Nanobody substitutions against a DUF6673 domain-containing protein

The surface that the nanobody covered on its target, a DUF6673 domain-containing protein from Lachnospiraceae, was mostly helical, with a few loop residues. It was rich in glutamines and acidic side chains, interspersed with arginines and nonpolar residues. All structures and outcomes described here were predicted computationally, and none was checked by experiment.

Target sequence: MSLWKFGTFEQEIDFTDADFMDALEEAQEQLVIQSKETPKVGKKSDIIRAQVDCFAQFFDHIFGPETSEKMYEGRVSLELAIQSAESFSRFGEQEGRRMDQNYSKYYVNANRNTQQRQGGQKGQHHNR

Starting nanobody: QVQLQESGGGLVQAGGSLRLSCTTSGFTSSIYLVSWFRQAPGEEREFVGAIRLRYGALYYADSVKGRFTISRDNAKNTFYLQMNSLKTEDTAVYYCAASRYYPINFRNPNVYQYWGQGTQVTVSS

Modelled complex:
Amino acid sequence: MSLWKFGTFEQEIDFTDADFMDALEEAQEQLVIQSKETPKVGKKSDIIRAQVDCFAQFFDHIFGPETSEKMYEGRVSLELAIQSAESFSRFGEQEGRRMDQNYSKYYVNANRNTQQRQGGQKGQHHNR
Amino acid sequence: QVQLQESGGGLVQAGGSLRLSCTTSGFTSSIYLVSWFRQAPGEEREFVGAIRLRYGALYYADSVKGRFTISRDNAKNTFYLQMNSLKTEDTAVYYCAASRYYPINFRNPNVYQYWGQGTQVTVSS
Repeated sequence: MSLWKFGTFEQEIDFTDADFMDALEEAQEQLVIQSKETPKVGKKSDIIRAQVDCFAQFFDHIFGPETSEKMYEGRVSLELAIQSAESFSRFGEQEGRRMDQNYSKYYVNANRNTQQRQGGQKGQHHNR
Repeated sequence: QVQLQESGGGLVQAGGSLRLSCTTSGFTSSIYLVSWFRQAPGEEREFVGAIRLRYGALYYADSVKGRFTISRDNAKNTFYLQMNSLKTEDTAVYYCAASRYYPINFRNPNVYQYWGQGTQVTVSS
């Protein structure tokens, strides 16, 4: 379990927790649905607000309704929202590598052959 | 303890404009969503538009895009629906609704916990 921070939001996250991973998968599914409803034309500030709302809904779904307020600190900025998604994705990738290193050695098989690790593989544990 | 009351309905000629108000009382900072719905006789309630309050994101039904605008006045605890270029097809009872939750499916009336009584809008040809 490692600490993720963005803005004033901080949360210890366990990517081996089944309930957390269910919430993450559900939030990803809902994000796809919401992104289809986001306006693509019209007043630019309205488009930006809907896009920021899309990111905010994703994090509030996973971590609770006050999360995006702490992350964005009252700003409605698409660049900031994109940075938050990149930060979370990078954190998830780092956690995946850390867990592979820490837990692969606990597989107990007396005749286990050495297996070449798949380097550079995309989509390990990161957002589905 | 959230109460909503619509006002501003009436009779207007096609091509005209009308502004509806939704005055809120008992609101807390935890209300996330305010929407407008409308219902013509014999029809189901139809989504008109929504404002997600935390970031001010606006959404509209395709049938009203470019003609209707949602806004808010925090000092008066009031949400507005500005209706321009009205058509006879816009004739309906208009409702405002609010949710304490963060629903993605905000076009579905069933996700709203609080409803106003409705105000009649009649558009004559």

Residues are numbered sequentially along each chain, without an antibody numbering scheme. Every substitution lay in one of the nanobody's binding loops, CDR1, CDR2 or CDR3. Each mutant was made from, and compared with, the working design, meaning the best design up to that point. Initially this was the starting nanobody, which could not be placed reliably on the target.

1. With Y32I in CDR1 and R52E in CDR2, predicted binding came out weaker than for the working design. One substitution removed an aromatic ring and the other reversed a charge. Neither nanobody had a dependable pose, so no contacts could explain the decline.

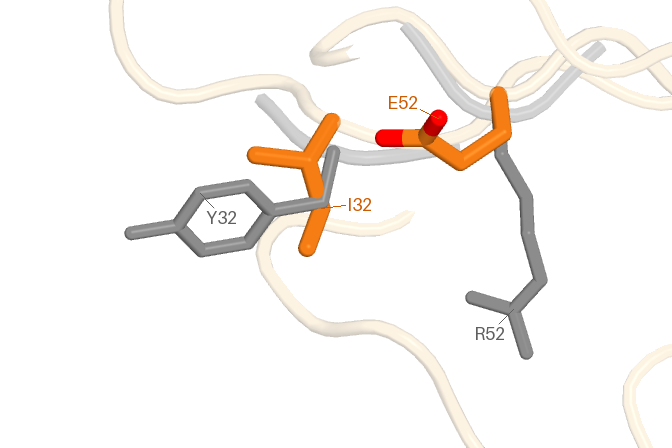
Y32I and R52E, with old side chains gray and new ones orange; target residues, blue in the close-ups, are too distant to appear here. The close-ups each come from a single predicted structure, whose polar contacts are dashed; the description keeps to bonds found in a majority of the models.

2. The mutant with L58R in CDR2 and R107S in CDR3 was a weaker predicted hit than the working design. In effect, a positive charge moved from one loop to the other. The binding geometry remained uncertain, as did the cause.

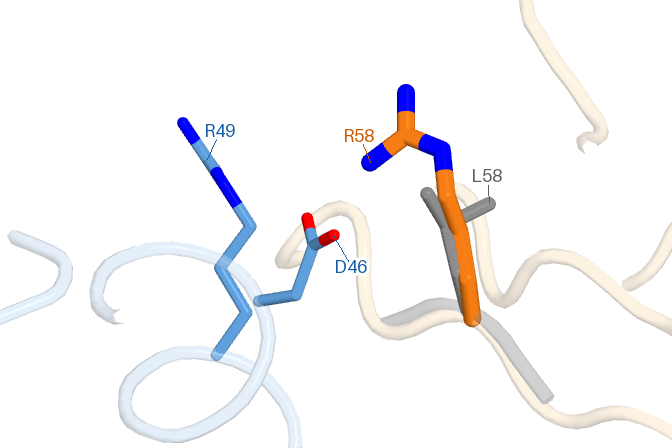
L58R, with target residues D46 and R49.

3. Modelled binding with R52H and Y59R, both in CDR2, worsened. The loop lost an arginine at one position and gained one in place of a tyrosine at another. There was again no trustworthy interface to interpret, and the starting nanobody remained the working design.

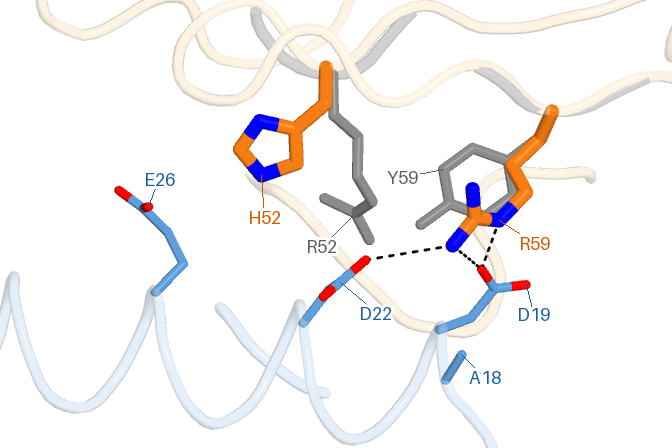
R52H and Y59R, with target residues A18, D19, D22 and E26.

4. With R52S in CDR2 and I104S in CDR3 applied, binding was predicted to be enhanced, and this mutant became the working design. A defined pose appeared, in which S52 hydrogen-bonded to target D53, while S104 lay against target Q30 and hydrogen-bonded to it. Serine offers a hydroxyl on a very short side chain, which may have let the loops approach the polar helical surface closely. This comparison alone could not divide the credit.

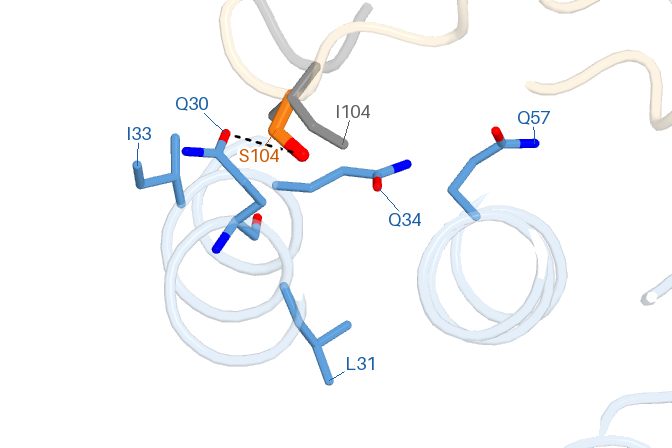
I104S, with target residues Q30, I33 and Q34.

5. For S104I, the computed verdict was worse. The serine's hydrogen bond to target Q30 was no longer possible, and the pose became uncertain. Because this reversed just one of the preceding substitutions, it showed that serine was preferred in this version of CDR3, and that R52S alone was insufficient to settle the pose.

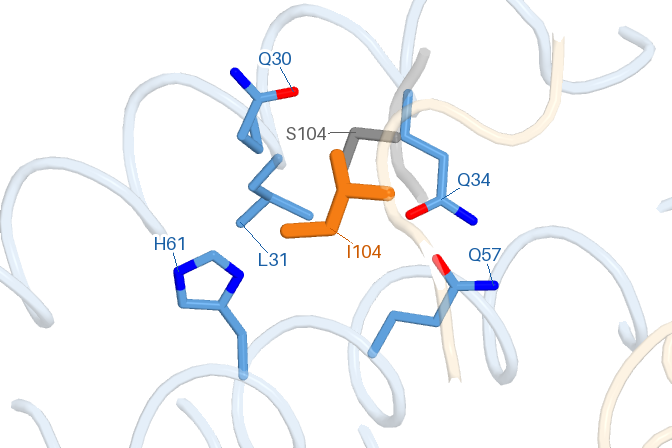
S104I, with target residues Q30, L31 and Q34.

6. With Y55E and A57V in CDR2, binding was expected to go down sharply. Y55 had rested against target V52, D53, A56 and Y72, hydrogen-bonding to target S68 and, through its backbone, to target R49. Binder A57 had sat against target A50 and D53. The mutant lacked a reliable pose, perhaps because glutamate put a negative charge beside that aspartate, or because valine crowded a close contact.

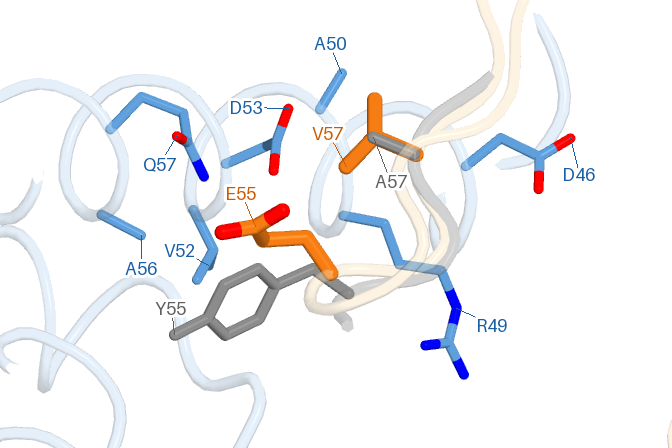
Y55E and A57V, with target residues R49, A50, V52, D53 and A56.

7. With S52K, R54L and Y59N, predicted binding came out far weaker than for the working design. All three original CDR2 residues had made hydrogen bonds: S52 to target D53, R54 to the backbone of target P65, and Y59 to target Q34 and D53. No clear placement survived. Lysine might seem a natural partner for aspartate, but it did not rescue this combination.

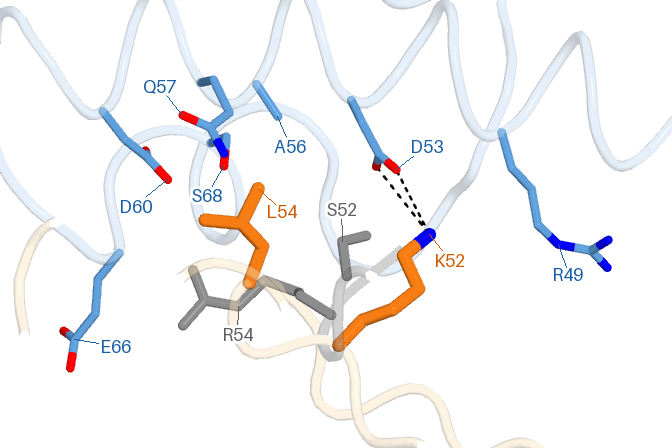
S52K and R54L, with target residues D53, Q57, D60 and E66.

8. The mutant with G56H, L58Y and F106N was a much weaker predicted hit. In CDR2, G56 had only grazed target R49, and L58 target P39 and D46, while F106 in CDR3 had leaned on target E37. The pose became unreliable. Losing the phenylalanine ring could have been responsible, as could replacing glycine, which permits backbone turns that other residues resist.

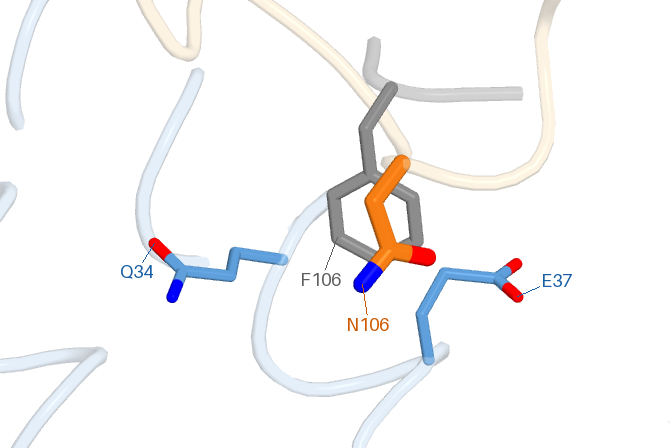
F106N, with target residues Q34 and E37.

9. Computed binding with Y55R, L58T and Y102S worsened. Besides the well-connected Y55, this mutant gave up Y102 in CDR3, which had lain against target Q34, D53 and Q57 and hydrogen-bonded to the first two. It could not be positioned with confidence, plausibly because neither arginine nor serine reproduces the broad face of an aromatic ring.

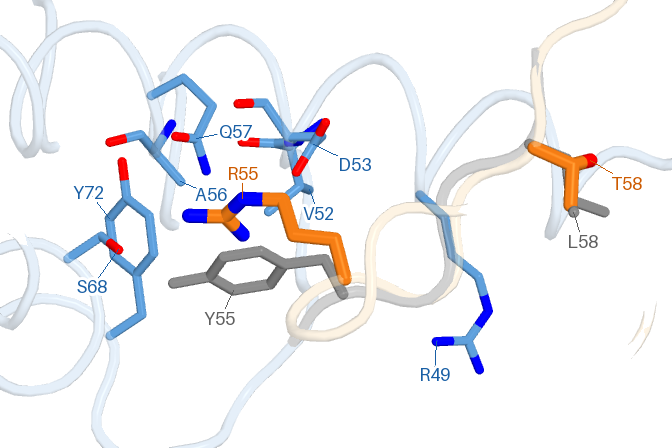
Y55R and L58T, with target residues R49, V52, D53, S68 and Y72.

10. With Y32R, S52R and Y102S applied, modelled binding was greatly reduced. Y32 had touched target P65 and hydrogen-bonded to its backbone, while S52 and Y102 had both bonded to target D53. Contacts in all three loops were thus altered, and no convincing pose remained. Extra positive charge apparently could not replace a close fit, even on an acidic surface.

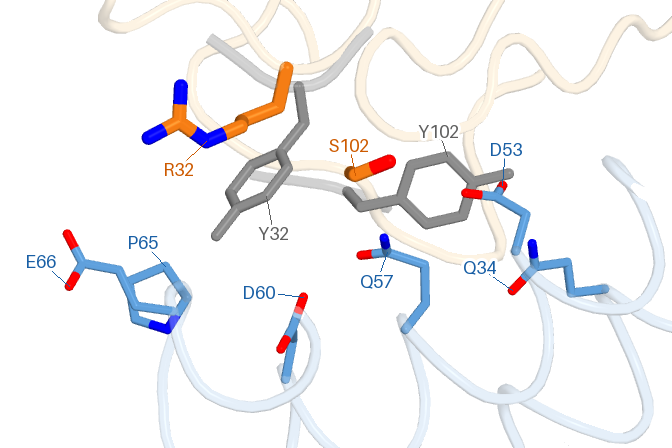
Y32R and Y102S, with target residues Q34, D53, Q57 and P65.

11. For Y55E with N105L, the computed verdict was far worse. N105 in CDR3 had made no persistent contact with the target, so suspicion fell on the exchange of the Y55 ring for an acid near target D53. The mutant's placement was unresolved, however, and an effect of leucine on loop shape could not be excluded.

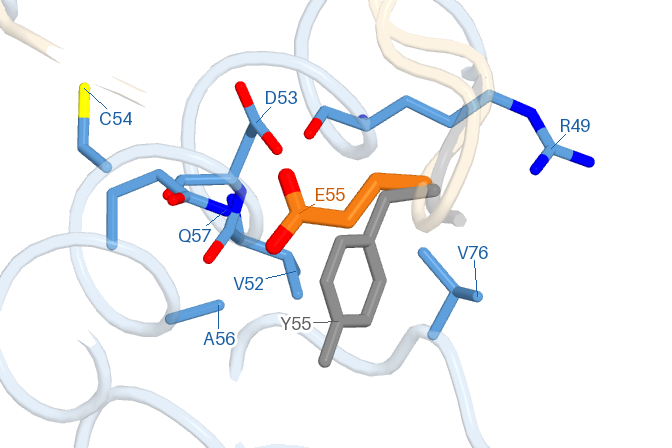
Y55E, with target residues R49, V52, D53 and A56.

12. With R54K, Y55W and R107H, binding was expected to fall steeply. These substitutions look conservative, yet lysine lacks the guanidinium group of R54, which had bonded to the backbone of target P65. Tryptophan is bulkier than Y55 and has no hydroxyl to offer target S68. Histidine, shorter and mostly neutral, is a poor replacement for R107 in its salt bridge with target E37. Any of these differences might explain why the pose became uncertain.

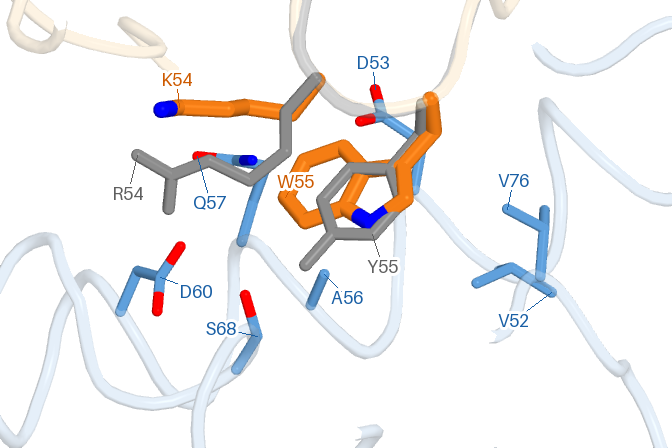
R54K and Y55W, with target residues V52, A56, D60 and S68.

13. With A57I alone, predicted binding came out far weaker than for the working design. The alanine methyl group had fitted against target A50 and D53, whereas the isoleucine mutant had no dependable pose. The likeliest reading was that CDR2 passed too close to the helix here to admit a larger, branched side chain, which also fitted the result with valine in mutant 6.

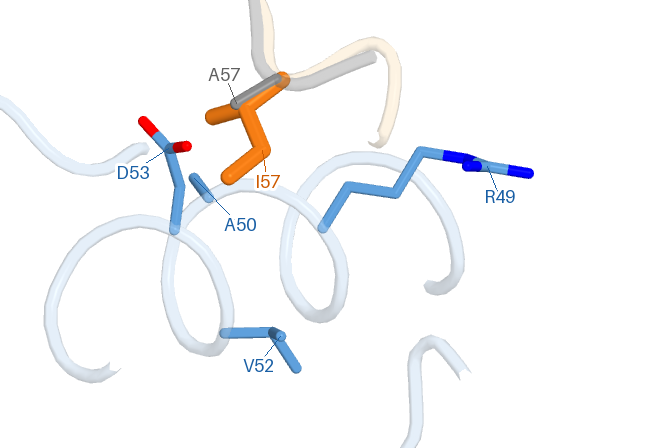
A57I, with target residues R49, A50, V52 and D53.

14. The mutant with P103T, S104I and N108D, all in CDR3, was a stronger predicted hit and replaced mutant 4 as the working design. I104 exchanged the serine's hydrogen bond to target Q30 for broader packing across target Q30, I33 and Q34. Elsewhere, Y32 lost its hydrogen bond to target P65, and Y102 its packing against target Q34. S104I alone had been unfavorable in mutant 5, so one or both accompanying substitutions mattered, although neither residue steadily touched the target. Removing the rigid proline may have let the loop present isoleucine differently.

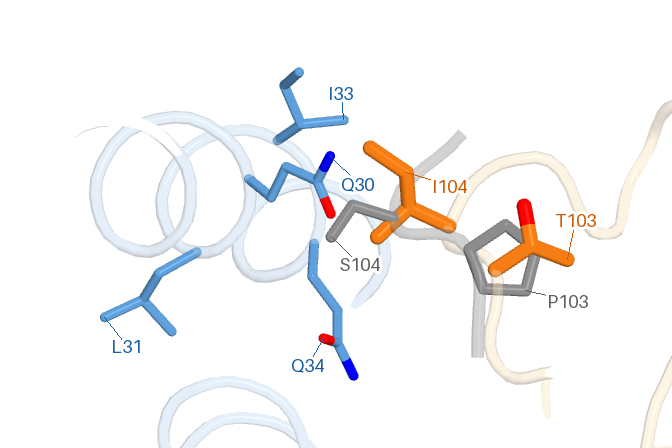
P103T and S104I, with target residues Q30, L31, I33 and Q34.

15. Modelled binding with Y55R, Y59N and R107H worsened. The nanobody adopted a different pose, with R55 forming salt bridges to target D22, E25 and E26, and N59 hydrogen-bonding to target D19. H107 found no lasting partner. The new charge pairs apparently did not repay the loss of both tyrosines' contacts and of the salt bridge to target E37.

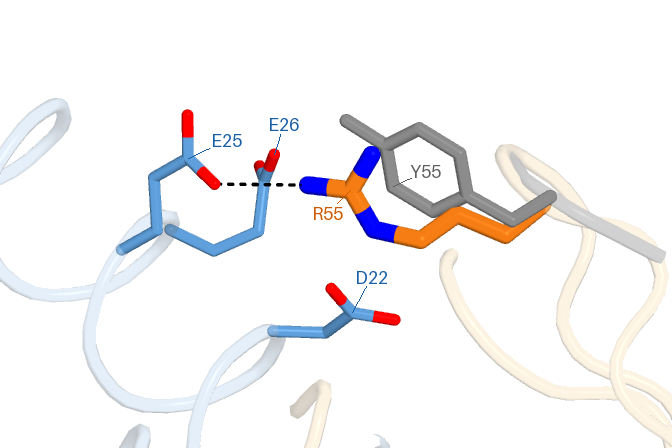
Y55R, with target residues D22, E25 and E26.

16. With Y102F applied, predicted binding was greatly enhanced, and the substitution was carried into the working design. Removing the hydroxyl cost a hydrogen bond to target Q34, but the ring now packed against that glutamine while keeping its contact with target Q57. Binder Y55 also gained packing against target S68. A hydroxyl at an interface must make up for the water it sheds, and this one may have cost more than it returned, or held the ring away from its best position.

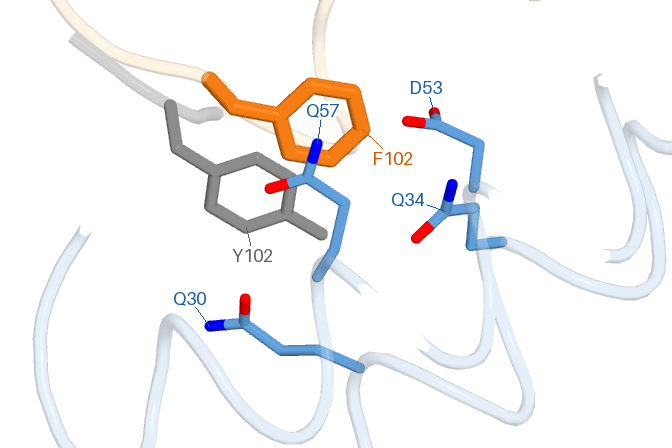
Y102F, with target residues Q30, Q34, D53 and Q57.

17. For S52A, F102S and F106N, the computed verdict was far worse. Alanine could not maintain the hydrogen bond to target D53, and small polar residues replaced the rings that had covered target Q34, Q57 and E37. No credible pose emerged. Glutamine and glutamate have nonpolar stems on which rings can rest, so lost packing may have contributed, though the three effects could not be separated.

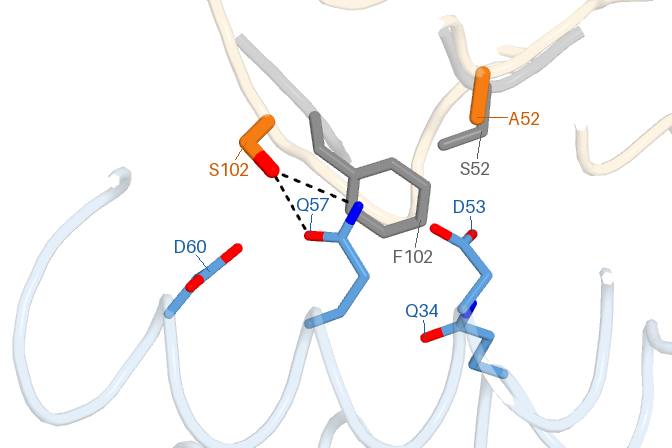
S52A and F102S, with target residues Q34, D53, Q57 and D60.

18. With Y32R, Y55R and F102S, binding was expected to drop substantially. The pose shifted: R55 paired with target D22 and E25, S102 hydrogen-bonded to target E26, and R32 merely brushed target Q30. As in mutant 15, salt bridges to this other acidic patch seemed a poor exchange for aromatic packing at the original site.

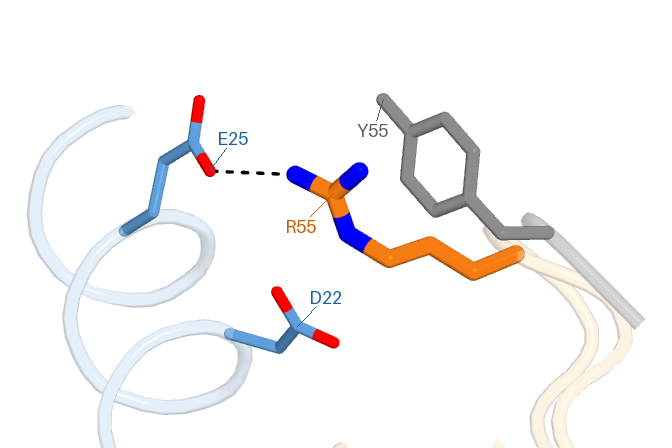
Y55R, with target residues D22 and E25.

The best design overall was mutant 16, which differed from the start by R52S, Y102F, P103T and N108D, position 104 having returned to isoleucine. It was predicted to bind far better than the starting nanobody, with moderate confidence in the modelled interface.

Final nanobody: QVQLQESGGGLVQAGGSLRLSCTTSGFTSSIYLVSWFRQAPGEEREFVGAISLRYGALYYADSVKGRFTISRDNAKNTFYLQMNSLKTEDTAVYYCAASRYFTINFRDPNVYQYWGQGTQVTVSS

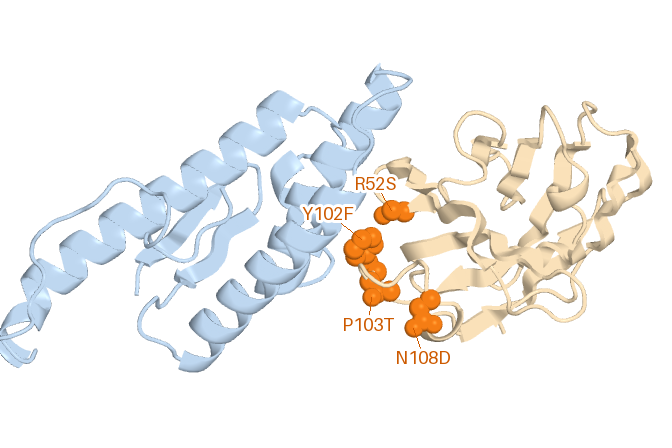
The whole final complex, with the target pale blue, the nanobody pale orange and the side chains that differ from the start as orange spheres.

Taken together, the predictions favored a CDR2 fitted closely around target D53, with a small hydrogen-bonding serine at binder position 52 and a compact alanine at 57. Tyrosine at 55 covered target V52, A56, S68 and Y72, while tyrosine at 59 bonded to target Q34 and D53. Arginine at 54 formed salt bridges with target D60 and E69, and Y32 of CDR1 rested on target P65.

In CDR3, they favored nonpolar packing: phenylalanine at 102 against target Q34 and Q57, and phenylalanine at 106 against target E37, which also paired with binder R107. Isoleucine at 104, against target I33 and Q34, was favored in the company of T103 and D108; without that pair, serine did better. Only positions 57, 102 and 104 were varied singly, so the other preferences were less certain. The predictions argued against adding bulk at 57, and against combinations that replaced Y55 or traded the interface's aromatic rings for charged or small polar side chains.